Engineer: How does a minibinder hold on to a helical surface where greasy side chains lie right beside charged ones? The target is a putative TetR family transcriptional regulator from Bacillales.

Target sequence: MTRENIKRTAVRQFNELGYEGVKMAHIAKELGIRKQSLSYHFSTKKDLLMEVYPEIVEEEVAFINDFFESRKHLPAKNLIYDFLKETQVRFHAMPNVAFLQAMSFKAPAEVSDFISAQYLMFLHALKSRVALVFKESDITCPPEKCAIAFITLFDGLNIQLVYENKQSFERSLEISFDIFWRGLKAKT

Starting binder: GVSPAMLFFLFYLALGGVDTDKIARIFEDFFDRSDEDFNRFFYHQLRWYLEFAQELYASGELTDPGERRNTRAFIRFLKRVIRHLKRRLGL

The two are predicted to dock like this:
């Protein structure tokens, strides 16, 4: 019960208030428990973040692996595009996905090295899957180079999810993906 | 201001070896104006892109001389912008 409810509540507050804005007392109040009860599980918000963020990264790596494995027979263009669309859908529907992305862009100095290392695990999993898609396609651009280009597109689009809105993301996705894909094809 | 789509386009050009010195200056100017948390994010991201690019270069997958030359230019671009960010962040 309690430990999972604490983590879920903390994610919502981190998303709403930012890391700096969250206090352990605010989490305890929302749960209707005393701060001492919360402290039994997590001494500080940093301790809480350091448990929650890796668990979310692990969940998202599992999602990436399953997404690409279950769709590996689709045309490469459709698969890559569908992944980018799915990212936006999950960002708005799932607090953990929103947290993953927002914390990576907005981590203050206290936690930035830790968050960065964890986010790299997520990016590495994505890069590896995307490189395989390109390796098994008729795209002649070196698969690892194509994957790096895709990761830069992914990061750019997620900045829009974090700092703007759904409509801006959708517009940018259509333009940016078209440019990205044409660029890969033109380098035959 | 510079949008995420523009940053991606500029990275894509830099990855292709196009105008890497000019693009580096655009990123340097951008980071002189952006906030510290955003700069810290990019410092980490560019270090990862550098690691990925260096791994690609060392892998032997780049048999075309043009692709090798372009990847070297991209690595130089990343190193330059990372150095600028380190200075801005006091690292």
């Amino acid at each position: 019960m309690t430990r999972e409810n604490i983590k879920r509540t903390a994610v919502r507050q981190f998303n709403e208030l930012g890391y700096e804005g969250v206090k352990m007392a605010h989490i305890a109040k929302e749960l209707g428990i005393r701060k001492q009860s919360l402290s039994y599980h997590f001494s500080t918000k940093k301790d809480l973040l350091m448990e929650v963020y890796p668990e979310i990264v692990e969940e998202e790596v599992a999602f990436i692996n399953d997404f690409f494995e279950s769709r590996k027979h689709l045309p490469a263009k459709n698969l890559i595009y569908d992944f980018l669309k799915e990212t936006q859908v999950r960002f708005h529907a799932m607090p953990n996905v929103a947290f993953l992305q927002a914390m990576s862009f907005k981590a203050p100095a206290e936690v930035s090295d830790f968050i960065s290392a964890q986010y790299l695990m997520f990016l590495h999993a994505l890069k590896s899957r995307v490189a395989l898609v390109f390796k098994e396609s008729d795209i002649t651009c070196p698969p690892e180079k194509c994957a790096i280009a895709f990761i830069t597109l992914f990061d750019g689009l997620n900045i829009q999810l974090v700092y703007e809105n759904k409509q801006s993301f959708e517009r940018s996705l259509e333009i940016s993906f078209d440019i990205f894909w044409r660029g890969l094809k033109a380098k035959t | 201001g510079v949008s995420p789509a523009m940053l991606f386009f500029l990275f894509y050009l830099a990855l292709g070896g196009v105008d890497t010195d000019k693009i580096a200056r655009i990123f340097e100017d951008f980071f002189d104006r952006s906030d510290e948390d955003f700069n810290r994010f990019f410092y980490h991201q560019l270090r990862w892109y550098l690691e990925f690019a260096q791994e690609l270069y060392a892998s032997g997958e780049l048999t075309d001389p043009g692709e090798r030359r372009n990847t070297r230019a991209f690595i130089r671009f990343l190193k330059r912008v990372i150095r600028h960010l380190k200075r801005r962040l006091g690292l």

Analyst: It has to cover nonpolar surface while accommodating the polar groups nearby. Binder helix 1 lies against target A149, T152 and L153, while helix 3 reaches from target F105 past L120 to I148. All structures and binding effects here are model predictions, and experiments might show something different.

Engineer: Would the binder mutation F52→Q tighten or loosen the grip on the target?

Analyst: Tighten it greatly, the predictions say. On helix 3, F52 rests against target L120, K127 and I148. Glutamine gives up L120, keeps the other two and hydrogen bonds to K127, so a polar tip probably suits this lysine better than a ring does. Binder L15, D37 and W48 also gain contacts with target I148, K106 and K127, respectively. This candidate becomes the reference, the design that further mutations are made on and compared with.

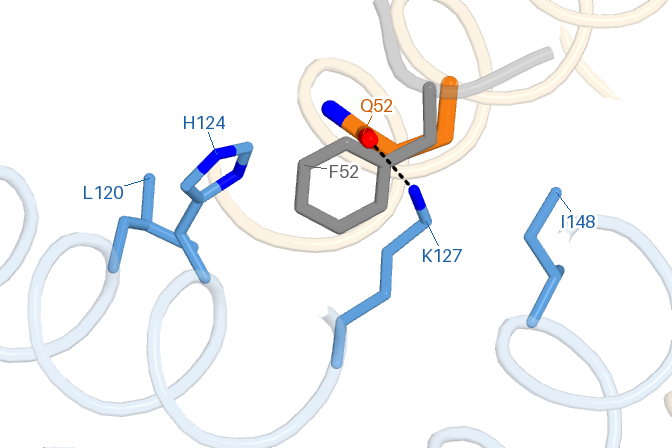
F52→Q beside target L120, H124, K127 and I148, with the old side chain gray, the new one orange and target residues blue. Throughout, dashed lines are the polar contacts of just the one model drawn; the text goes by what most predictions agree on, which may be fewer bonds.

Engineer: Characterise the effect of F8→R together with Y12→D.

Analyst: Very unfavourable: predicted binding suffers badly. On helix 1, F8 covers target T152, L153 and G156, while Y12 meets target A149 and F180 and hydrogen bonds to the F180 backbone. The candidate cannot be placed reliably, so its contacts are unknown. Putting charges on largely nonpolar surface is a plausible cause, but neither mutation can be blamed separately. Both are dropped.

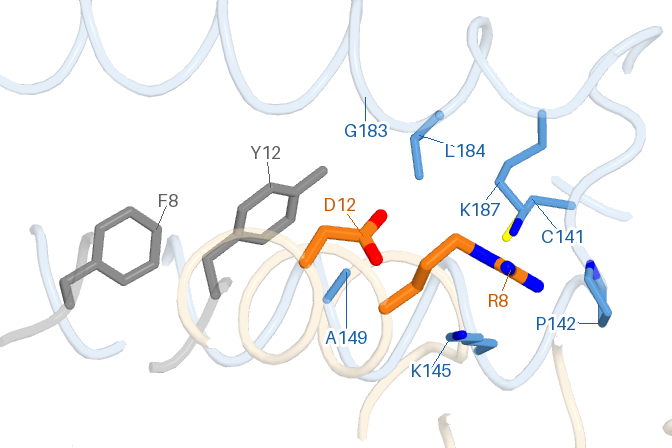
F8→R and Y12→D laid onto the reference pose, with target residues including K145, A149, G183 and L184.

Engineer: Does Q45→R make the binder stick better?

Analyst: Yes, modelled binding improves by a large margin. Q45, on helix 3, hydrogen bonds to target D155. Arginine makes a salt bridge there and also lies against target Y119 and L123. Charge pairing and added packing seem to outweigh the losses elsewhere: binder F8 leaves target T152, binder D37 leaves target K106, and binder Y12 loses its backbone hydrogen bond. The reference now carries Q52 and R45.

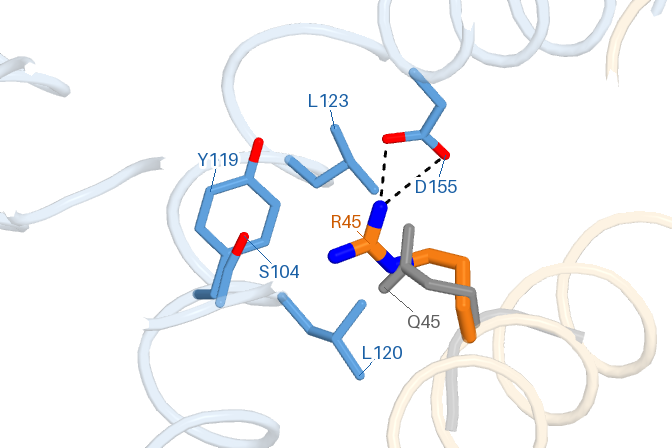
Q45→R with target S104, Y119, L120, L123 and D155.

Engineer: Is it true that F9→Y would leave binding unaffected?

Analyst: Yes, essentially unaffected in the prediction. F9, on helix 1, only grazes target I179, and tyrosine finds no lasting partner, so its hydroxyl appears to add nothing. Binder E67 loses its packing against target K145 at no evident cost. F9 stays.

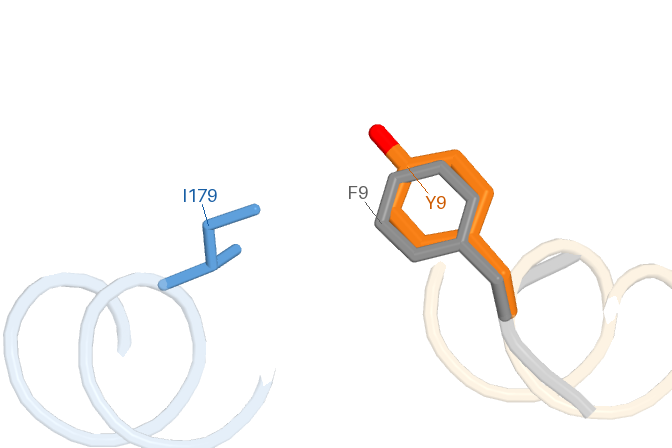
F9→Y near target I179.

Engineer: Does M6→F bring about stronger binding than the reference has?

Analyst: No, computed binding matches the reference. Neither side chain at this helix 1 position stays in touch with the target, so the ring presumably has nothing to cover. The mutation is not kept.

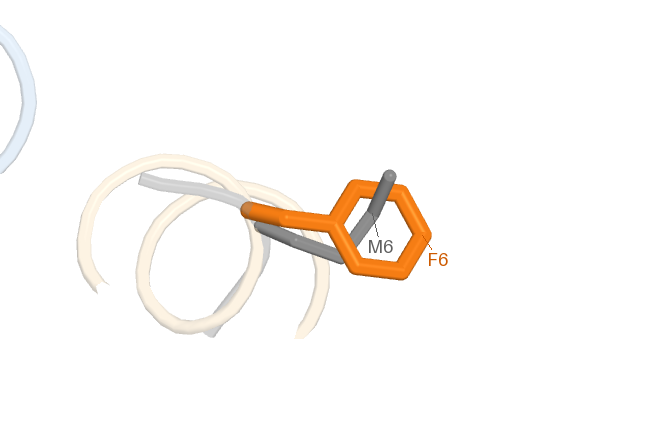
M6→F, with no target residue close enough to be drawn.

Engineer: Would E61→D tighten or loosen the grip?

Analyst: Neither is expected. From a binder loop, E61 leans on target E144, whereas the shorter aspartate just brushes target P142. That suggests the E144 contact contributes little. The reference keeps E61.

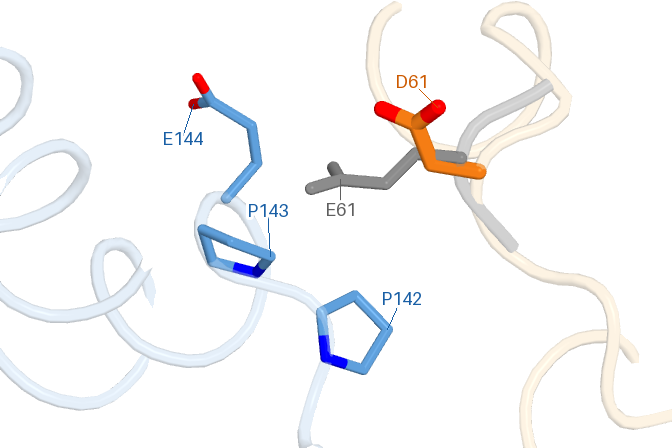
E61→D beside target P142, P143 and E144.

Engineer: How would you characterise D37→M?

Analyst: Neutral: predicted binding is unaltered. D37, on helix 3, touches target P108, and methionine spreads along that loop over K106, A107 and P108. Meanwhile binder F8 loses target I159 and binder R40 loses target S112. The changes may cancel, or the loop may offer little. D37 remains.

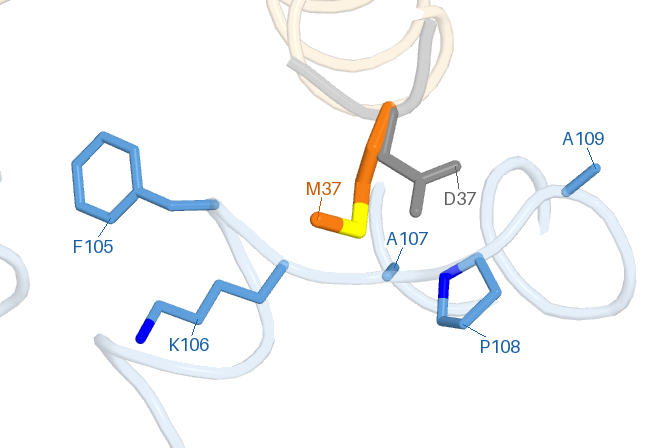
D37→M alongside target residues F105 to A109.

Engineer: Does the binder stick better with F8→K?

Analyst: No, modelled binding is far worse. In the current reference, F8 lies over target D155, G156 and I159. Lysine keeps G156 and hydrogen bonds to target Q160, S172 and S176. Binder A5 also loses target Q160, and binder L15 and E67 lose packing against target K145. Glycine leaves room on a helix for a flat ring, and the new hydrogen bonds probably cannot repay removing that ring and partly burying a charge. F8 is retained.

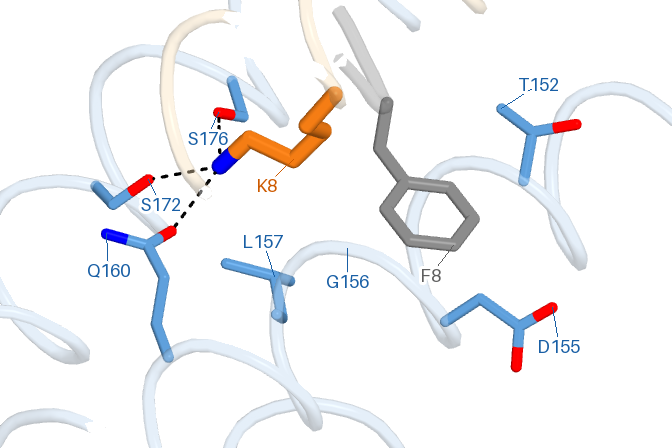
F8→K among target residues including D155, G156, Q160, S172 and S176.

Engineer: Is it true that F9→Q makes no difference to binding?

Analyst: Yes, essentially none is predicted. A glancing contact with target I179 gives way to an equally faint one with target S176. Unlike its neighbour F8, this ring seems dispensable. The reference is unchanged.

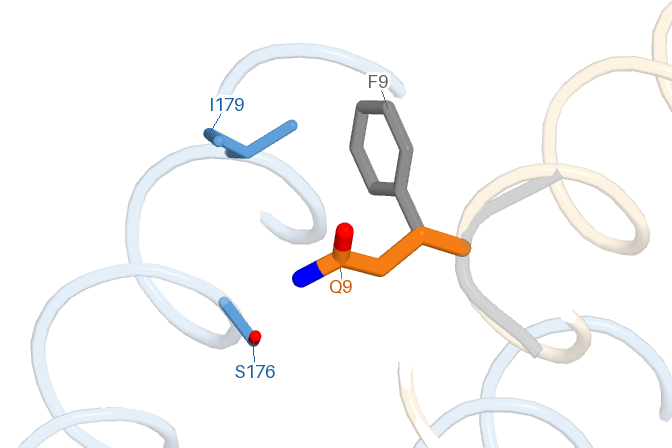
F9→Q near target S176 and I179.

Engineer: Does L56→Q give stronger binding than the reference?

Analyst: No, computed binding weakens. Both side chains reach target K145 from helix 3. Elsewhere, binder L15 loses that lysine and binder W48 gains a hydrogen bond to target H124. These contacts do not clearly explain the drop, though leucine may be a better match for the hydrocarbon stem of K145. L56 stays.

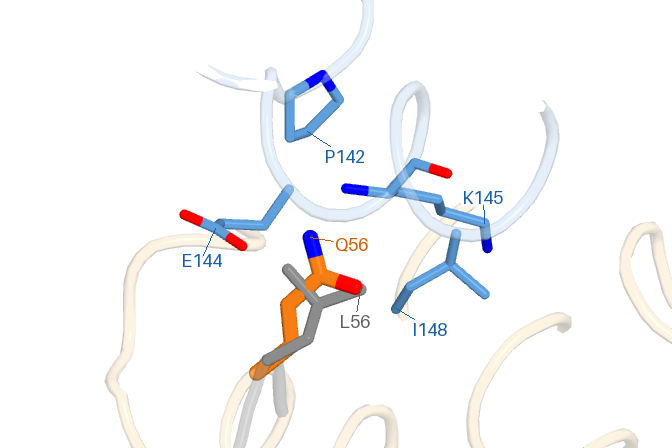
L56→Q with target P142, E144, K145 and I148.

Engineer: Would F11→L with F38→M tighten or loosen the grip?

Analyst: Tighten it, according to the prediction. On helix 1, leucine preserves the contact F11 makes with target T152. On helix 3, F38 touches target I159 and Y163, while methionine touches only Y163. Smaller, more flexible nonpolar side chains might settle more easily, but the contacts show no obvious gain, and neither mutation can take the credit alone. Both join Q52 and R45 in the reference.

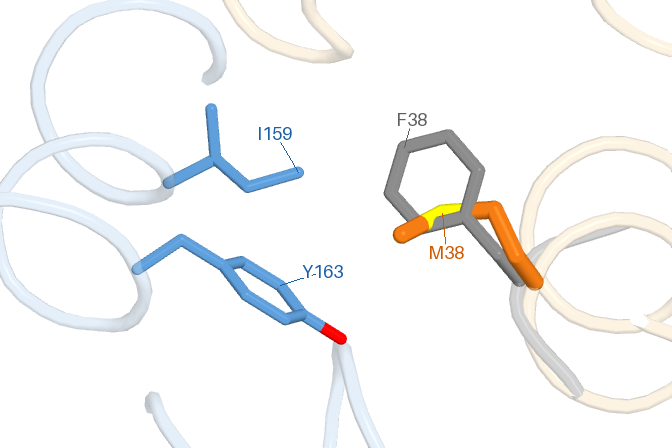
F38→M beside target I159 and Y163.

Engineer: Characterise the effect of D37→Y.

Analyst: Neutral: binding is expected to hold level. In this reference, D37 only skims target A107, P108 and A109. Tyrosine lies against target K106, A107 and P108 and hydrogen bonds to target E20, while binder M38 picks up target I159. As with methionine at 37, more contact with this loop brings no evident benefit, so the mutation is left out.

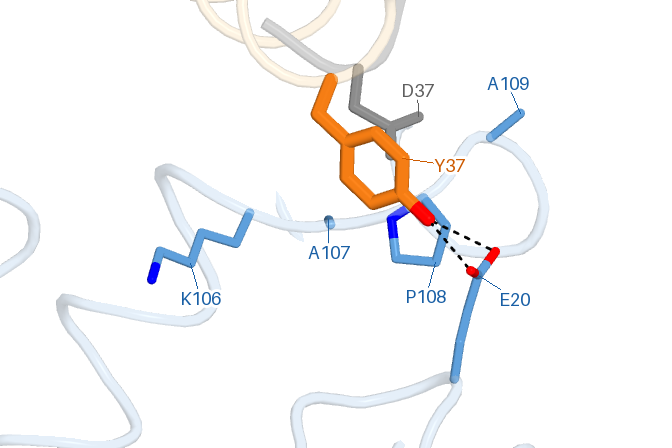
D37→Y with target E20 and residues K106 to A109.

Engineer: Does Y12→K help the binder stick?

Analyst: No, predicted binding stays roughly where it is. Y12 contacts target A149 and F180, and lysine keeps only F180, perhaps through its long carbon chain. Together with F8→K, this suggests that position 8 could account for the loss with F8→R and Y12→D, although aspartate at 12 might do its own harm. Y12 remains.

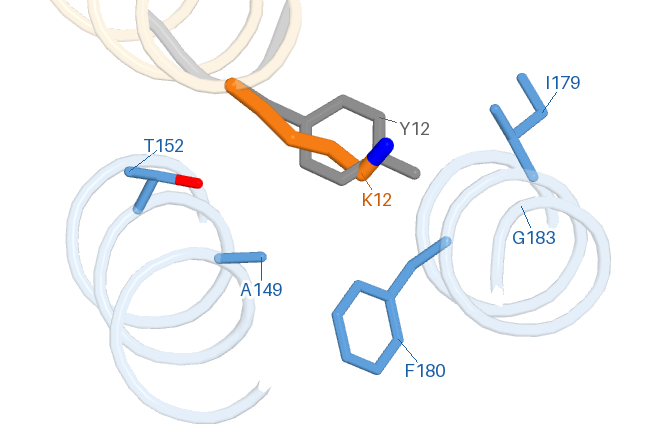
Y12→K among target A149, T152, I179, F180 and G183.

Engineer: Is it true that A5→G with E67→D would leave binding unaffected?

Analyst: Yes, modelled binding is about the same. On helix 1, A5 touches target Q160, whereas glycine scarcely reaches target G156 and I159. On helix 4, E67 both rests against target K145 and forms a salt bridge with it. Aspartate loses the packing, keeps the bridge and adds another to target K187. Each mutation may be harmless, or they may offset each other. Neither is carried forward.

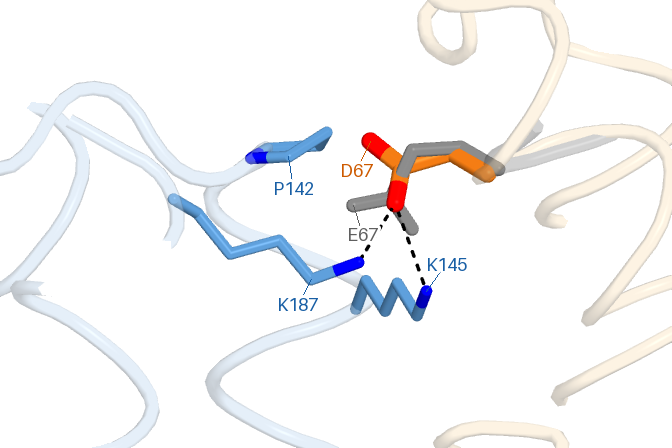
E67→D with target P142, K145 and K187.

Engineer: Does F9→L bring stronger binding than the reference?

Analyst: No, the two are predicted to match. F9 now touches target G156, and leucine makes no persistent contact. With tyrosine and glutamine also neutral, position 9 looks peripheral. The reference stands.

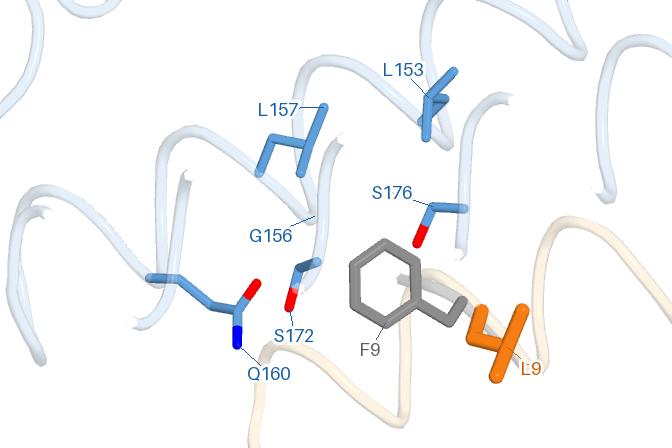
F9→L with target residues including L153, G156, L157 and Q160.

Engineer: Would P4→Y with Q54→R tighten or loosen the grip?

Analyst: Likely neither, going by the prediction. P4, in the loop before helix 1, sits against target I159, and tyrosine extends that contact to target Y163. Position 54, on helix 3, has no regular target partner as either glutamine or arginine. The extra aromatic contact brings the pair no apparent advantage, and neither mutation is kept.

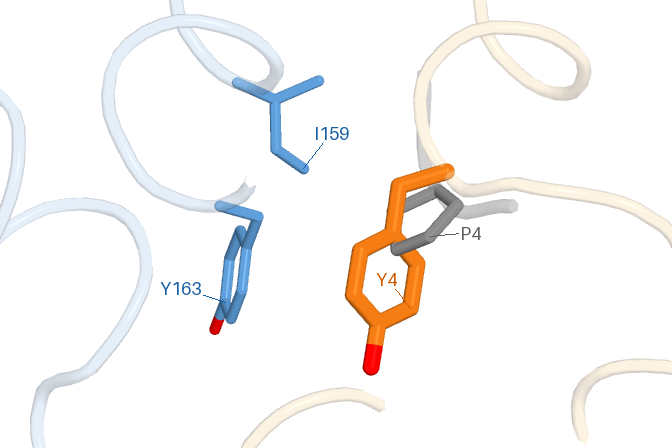
P4→Y beside target I159 and Y163.

Engineer: Which candidate comes out best overall?

Analyst: The one carrying F52→Q, Q45→R, F11→L and F38→M. It is predicted to bind far better than the start, and its interface is modelled with confidence.

Its sequence: GVSPAMLFFLLYLALGGVDTDKIARIFEDFFDRSDEDMNRFFYHRLRWYLEQAQELYASGELTDPGERRNTRAFIRFLKRVIRHLKRRLGL

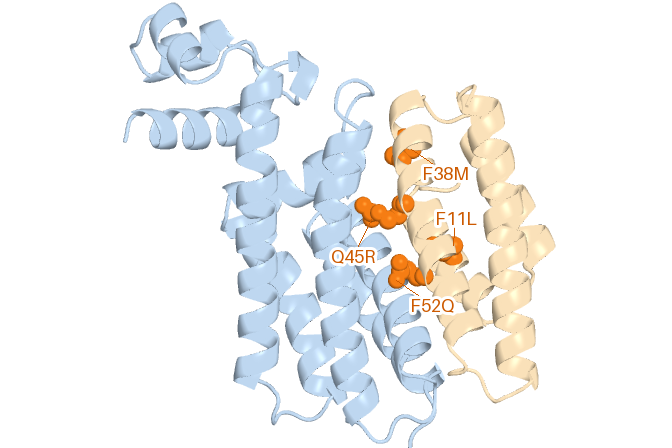
The whole final complex, with the target pale blue, the binder pale orange and the side chains that differ from the start as orange spheres.

Engineer: What does this target want from a binder?

Analyst: The predictions favour polar partners for the target's charges, set within nonpolar packing. The clearest cases are on binder helix 3: arginine at 45 to pair with target D155 and lie along Y119 and L123, and glutamine at 52 to hydrogen bond to target K127. They also favour keeping phenylalanine at 8 over target G156 and I159, and leucine at 56 against target K145. Leucine at 11 and methionine at 38 are preferred as a pair. Binder L15, F41, H44, W48 and Y49 supply much of the remaining modelled interface, though no candidate varies them.

The predictions argue against a positive charge at binder position 8, even one that makes new hydrogen bonds, and against glutamine at 56. The substitutions at 4, 5, 6, 9, 37, 54, 61 and 67, some seen only in pairs, change computed binding little, as does lysine at 12. Extra contact with the target loop around P108 earns no clear predicted gain, so the priority is to satisfy target D155 and K127 while keeping the nonpolar cover on either side.